The target is NKP2, an inner kinetochore subunit from Kluyveromyces, and the sequence used here may cover only one domain of it. The site is a largely helical surface in its N-terminal half, where nonpolar side chains mix with polar and charged ones.

Target sequence: MLHEVLYKHLDGILVSRLYTEDQFVDLFSRTIPESNTVIASQLYKSYEENDQRIIEKIDKLIDNKLSLIRVELEREQIEDSISLEEVNKLLHSIDDMLQQHLNQLNIELDNKNTKLLKYAMELSDIEAIDTSMYDNVAKLITDMETNQPSS

The starting design, a 77-residue minibinder with two helices joined by a loop: DSKETQLVMAFLEELKPEKLKSMRGVNYDFMSSIDDFSDEQKKLAKEFLGMLEEVFLEKFEELQVFVKDMLEEEENS

Predicted structure:
Amino acid sequence: MLHEVLYKHLDGILVSRLYTEDQFVDLFSRTIPESNTVIASQLYKSYEENDQRIIEKIDKLIDNKLSLIRVELEREQIEDSISLEEVNKLLHSIDDMLQQHLNQLNIELDNKNTKLLKYAMELSDIEAIDTSMYDNVAKLITDMETNQPSS
Amino acid sequence: DSKETQLVMAFLEELKPEKLKSMRGVNYDFMSSIDDFSDEQKKLAKEFLGMLEEVFLEKFEELQVFVKDMLEEEENS
Repeated sequence: MLHEVLYKHLDGILVSRLYTEDQFVDLFSRTIPESNTVIASQLYKSYEENDQRIIEKIDKLIDNKLSLIRVELEREQIEDSISLEEVNKLLHSIDDMLQQHLNQLNIELDNKNTKLLKYAMELSDIEAIDTSMYDNVAKLITDMETNQPSS
Repeated sequence: DSKETQLVMAFLEELKPEKLKSMRGVNYDFMSSIDDFSDEQKKLAKEFLGMLEEVFLEKFEELQVFVKDMLEEEENS
């Protein structure tokens, strides 16, 4: 099912779902020596809270967008129990909700693009730092994926 | 492409910057909270947070490819 596949892969992109707290704290402590686990745990909980907010947004979007797509895909299997007239009315109502959601997202996107332009200007001062950091991060990611930090 | 494929891929294209913004917000707040870290520790912390963003971007691209391939296969069958 499309829903199950998307949820499974979306869980793979959230920090709180990709790592357990113990794995995250271990990775943090290996990367930043002499830091304490309390700070690492606090960072993980901040990601967990924001990831939960993202999951709630995904749930709403899936209920409104992907559930509508799934209903359309399943209508061939339900034709015996629901008339074509009822399905058409449902699809029209669904289109109305999608249009309202797209309009709302476009407004939010415009607002965020304005903010992103501000942040991009501020972040350009940081890009020189990112070059040297990229080499260290790429090496660390490779070590994580090949070595698995359990022993 | 079908209306379904366009809606799903548009959803993913909207989700990507939303998640990235969330991560960058957490990262900014965290860097502001570690004033007592040494300059070297702050450098390493920033590198660690950058790694998390790069892992996200790589995994999200894999998701986009997988979903697009799956939807295109359904259209052809």

All structures and outcomes here are computed predictions, unverified by experiment. Each step makes one or more replacements in the incumbent, the best binder so far, and is judged against it.

## Step 1: position 63

What does L63H do in helix 2? It brings a predicted loss. Histidine rests against target H9 as leucine does, while the binder shifts and its K59 reaches target L18. These contacts do not explain the loss.

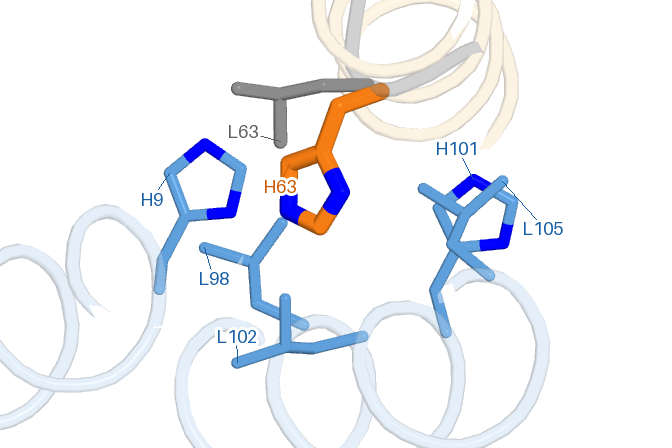
L63H near target H9, L98 and H101, with the old side chain gray, the new one orange and target residues blue. In every panel, a dashed line is a polar contact in that particular model; a bond that most other predictions lack is treated as absent in the text.

## Step 2: position 46

Does K46Q matter? Predicted binding stays about level. The pose moves, but neither side chain holds a steady contact with the target, so the charge at this helix 2 position seems dispensable.

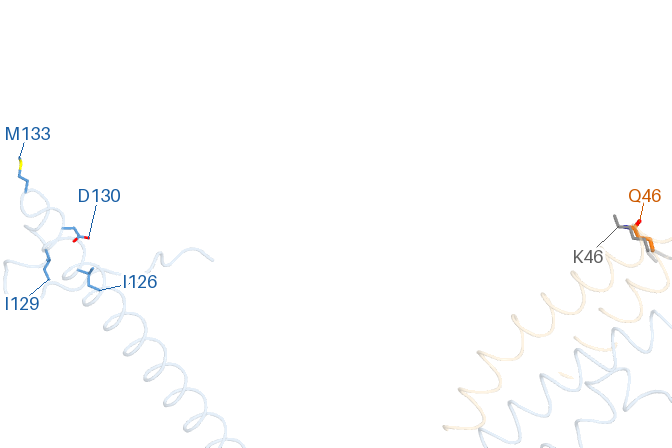
K46Q beside target I126, I129, D130 and M133.

## Step 3: position 26

How does V26D fare in helix 1? It is a poorer predicted binder. Valine lies against target S46, Y47 and N50, whereas aspartate finds no lasting partner, probably because its charge is costly to bury. The shifted binder makes new contacts through L20 and R24, but its E18 and K19 lose their salt bridges to target K57 and D51.

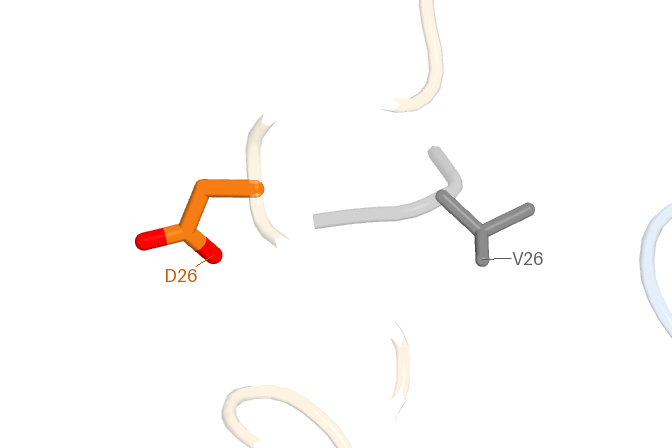
V26D, with no target residue near enough to draw.

## Step 4: position 37

What follows from F37L in the loop? The predicted loss is large. Phenylalanine nestles against target F28 and I39, and with leucine the binder cannot be placed reliably. A smaller, nonaromatic side chain may fill this patch poorly.

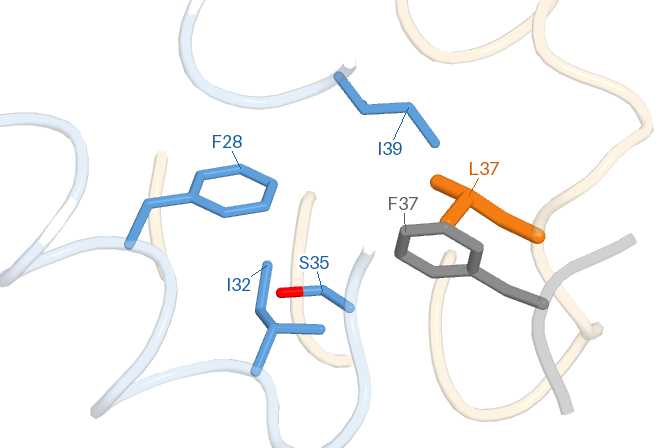
F37L with target F28, I32, S35 and I39.

## Step 5: position 27

And N27D, in helix 1? The result is a predicted loss. Aspartate keeps asparagine's hydrogen bond to target Y47, but the binder moves and, despite some new packing, gives up the same salt bridges as in step 3. Negative charge may be unwelcome on this stretch of helix.

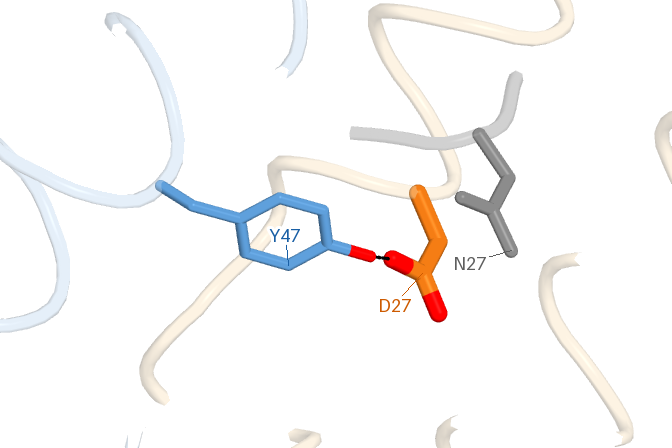
N27D next to target Y47.

## Step 6: position 63 again

How does L63N compare? Predicted binding is essentially unchanged. In a shifted pose, asparagine retains leucine's contact with target H9 and adds a hydrogen bond to that residue's backbone. The bond may offset the lost nonpolar surface, a compensation that histidine does not show.

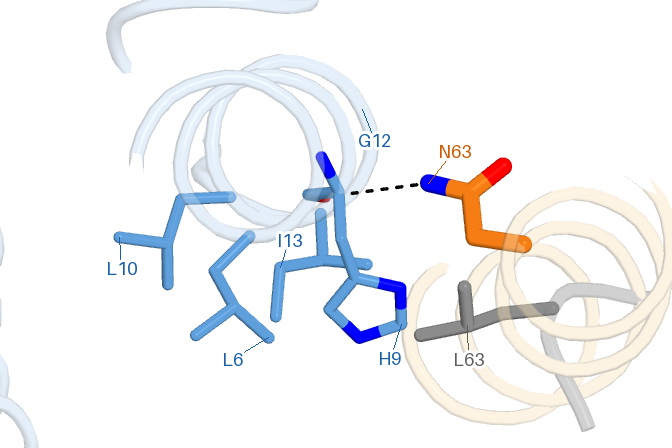
L63N among target L6, H9, L10 and I13.

## Step 7: position 11

What comes of F11L in helix 1? It gives a predicted gain and becomes the incumbent. Phenylalanine lies against target I58, L61 and K65, while leucine settles against L61 and I62. A compact, branched side chain probably fits these aliphatic residues more closely than a flat ring.

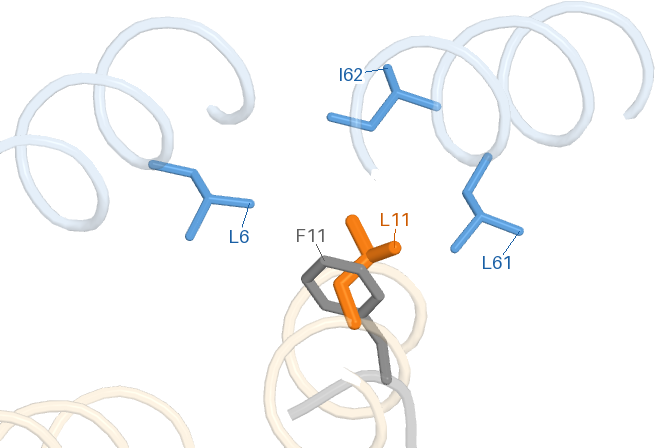
F11L with target L6, L61 and I62.

## Step 8: position 15

What is the effect of L15M, one turn along? This design is a poorer predicted binder. Both side chains meet target L10 and I58, but the pose shifts: binder M70 reaches target L2, and binder V26 leaves target S46. Flexible methionine may hold the helix less precisely than leucine.

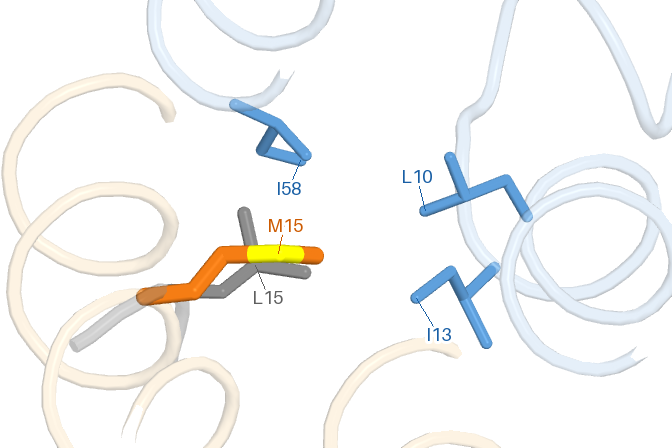
L15M beside target L10, I13 and I58.

## Step 9: positions 11, 51 and 60

How do L11A + M51S + F60I work together? They yield a predicted loss. Alanine only grazes target I58 and L61, where leucine sits firmly on L61 and I62, and isoleucine loosens phenylalanine's hold on target I13. Binder position 51 has no steady contact either way. New packing elsewhere apparently fails to make up for the smaller side chains, though no single replacement can be blamed.

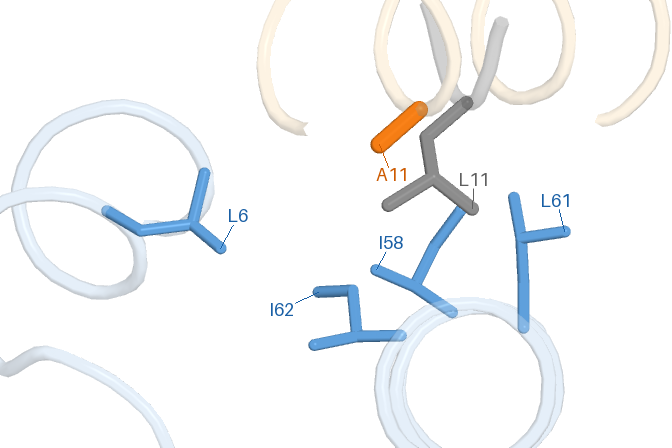
L11A with target L6, I58, L61 and I62.

## Step 10: position 43

Does the charge reversal K43E register? It makes no real predicted difference. Neither residue engages the target steadily, which probably explains the tolerance at this helix 2 position.

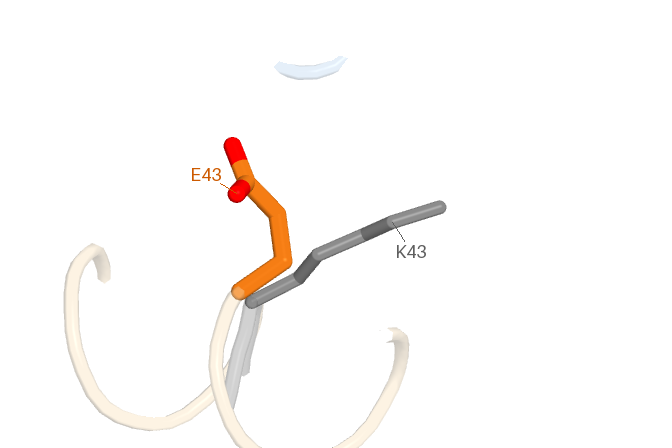
K43E, with no target residue close enough to show.

## Step 11: positions 15, 37 and 39

What about L15I + F37V + D39A? The combination is a poorer predicted binder. Isoleucine keeps leucine's contact with target I58 but drops L10, and valine gives up phenylalanine's contact with target F28. Binder position 39 stays out of the interface. The lost packing may outweigh additions such as a hydrogen bond from binder Q41 to the backbone of target E34, but the individual effects cannot be separated.

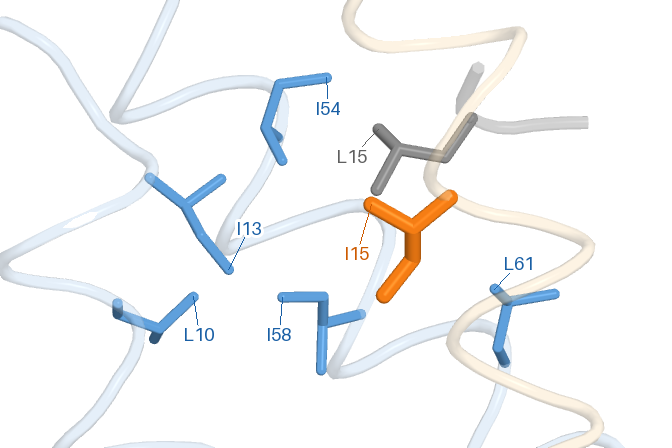
L15I among target L10, I13, I54, I58 and L61.

## Step 12: position 30

Where does F30M lead? It leads to a large predicted loss. In helix 1, phenylalanine fits against target F28, I39 and L43, whereas methionine leaves the binder's placement uncertain. This hydrophobic cluster appears to need a broad, rigid ring.

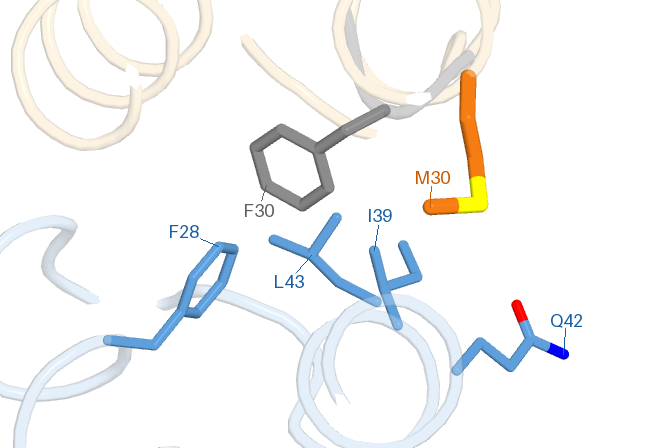
F30M facing target F28, I39, Q42 and L43.

## Step 13: position 19

What changes with K19R in helix 1? Predicted binding holds roughly steady. Arginine preserves lysine's salt bridge to target D51 and its contact with I54, trading packing on target L14 for a hydrogen bond to N50. The exchange seems about even.

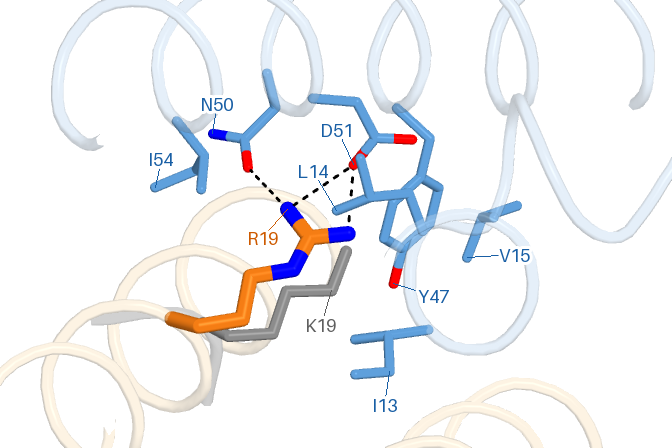
K19R with target L14, N50, D51 and I54.

## Step 14: positions 30, 62 and 66

How does F30M + E62L + F66I perform? It is a far poorer predicted binder, with no dependable pose. In the incumbent, F30 fills its hydrophobic cluster, E62 brushes target H101 and L105, and F66 lies on target M97 and L98. F30M alone is enough for such a loss, so little can be learned about the other two.

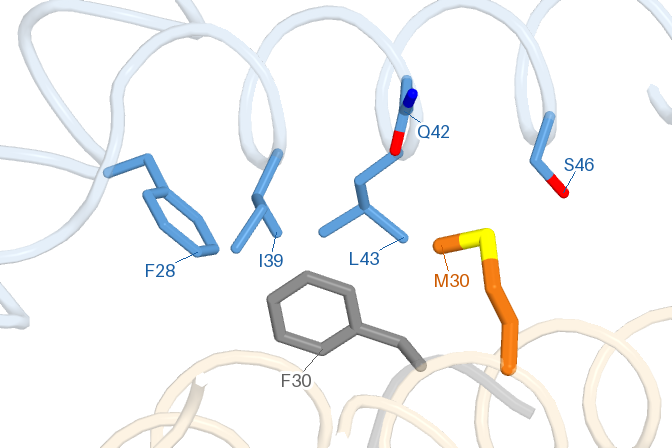
F30M, from the combined design, near target F28, I39, L43 and S46.

## Step 15: position 49

What does L49Y bring to helix 2? A large predicted loss follows. Leucine only skims target L43 and Y47, while tyrosine presses on L43, and binder V26 loses touch with target S46. The bulky ring may crowd its neighbours, although the contacts hardly account for so big an effect.

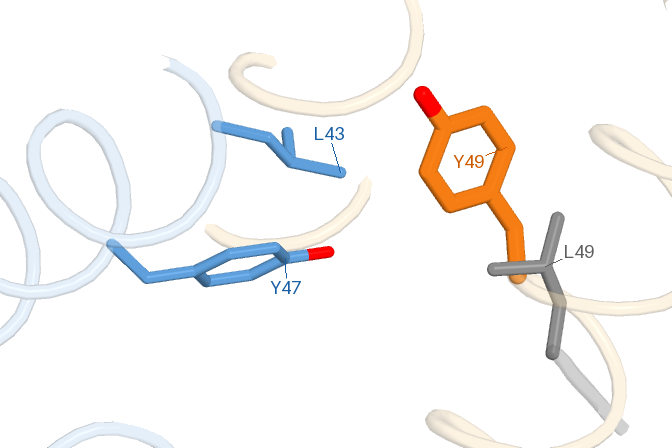
L49Y beside target L43 and Y47.

## Step 16: position 4

Does E4D shift the balance? The prediction is much the same. Near the start of helix 1, glutamate lightly touches target L2 and L91, and the shorter aspartate rests on L2. Either acid appears to serve at this edge of the interface.

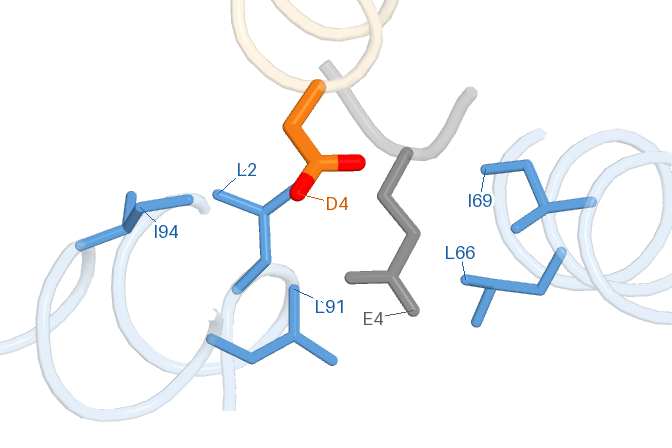
E4D near target L2, L66, I69 and L91.

## Step 17: position 24

What happens with R24M in helix 1? The design suffers a large predicted loss and has no reliable placement. Arginine makes no steady contact with the target in the incumbent, so the contacts offer no explanation.

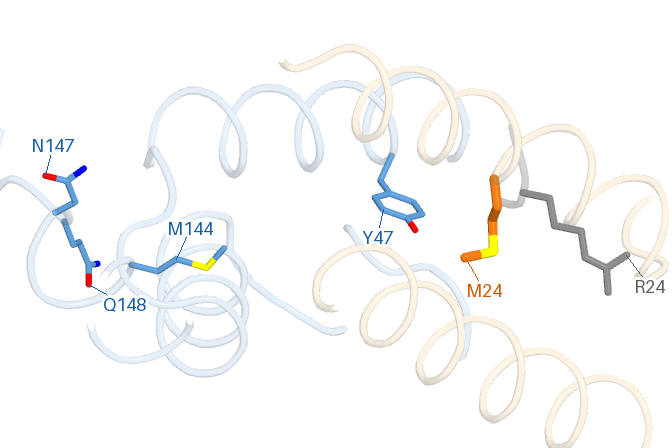
R24M with target Y47, M144, N147 and Q148.

## Step 18: positions 19, 37 and 55

What results from K19M + F37W + V55T? This is a far better predicted binder, and it becomes the incumbent. Methionine gives up lysine's salt bridge to target D51 and its contact with I54, lying instead against target L10, L14 and I58. Tryptophan rests on target I39, where phenylalanine meets F28. Threonine, like valine, grazes target L18, and it also brushes Y19.

The pose shifts, bringing binder K3 and E4 onto target L73 and moving binder L11 from target L61 toward L66, while binder V26 and Q41 lose contacts. A nonpolar chain among nonpolar neighbours and a larger ring in the loop are plausible sources of the gain, but no variant isolates any of the three replacements.

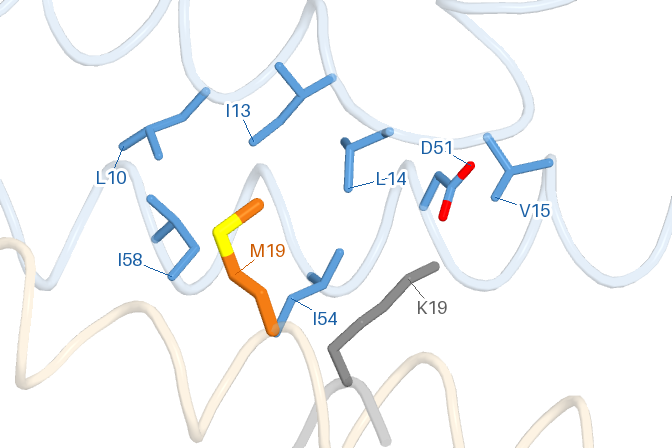
K19M among target L10, L14, D51, I54 and I58.

## The resulting design

The best design overall carries F11L + K19M + F37W + V55T. It is a far better predicted binder than the start, with a confidently modelled interface.

Its sequence: DSKETQLVMALLEELKPEMLKSMRGVNYDFMSSIDDWSDEQKKLAKEFLGMLEETFLEKFEELQVFVKDMLEEEENS

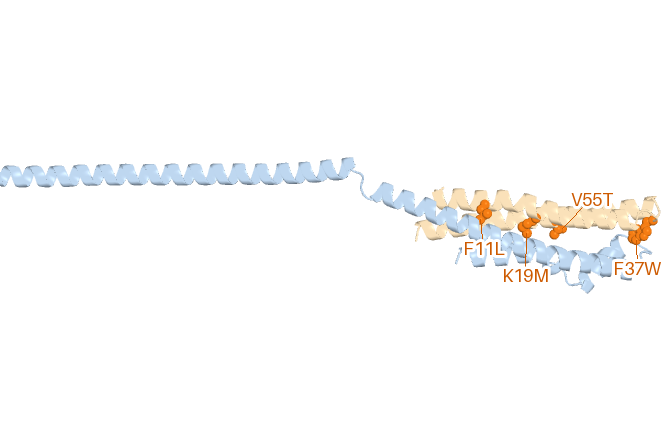
The whole final complex, with the target pale blue, the binder pale orange and side chains that differ from the start as orange spheres.

## What this target wants

The predictions favor a long, mostly hydrophobic interface. Along binder helix 1, L11, L15 and M19 cover target L10, L14, I58, L61, I62 and L66. Leucine is the preferred side chain at binder positions 11 and 15, while methionine at 19 has support only in combination. Binder E14 and E18 add salt bridges to target K65 and K57, and the uncharged V26 and N27 meet target Y47.

Aromatic rings suit the target patch around F28, I39 and L43: phenylalanine at binder position 30, and phenylalanine or tryptophan at 37. In binder helix 2, F48 and L52 cover target F24, and F56 and F60 cover target I13, though none of these is tested alone. Binder position 63 accepts leucine or asparagine, and positions 4, 43 and 46 tolerate the polar replacements tried.

In the binder, the predictions argue against smaller nonaromatic side chains at 30 or 37, aspartate at 26 or 27, tyrosine at 49 and histidine at 63. They also favor keeping R24, even though it has no steady partner on the target.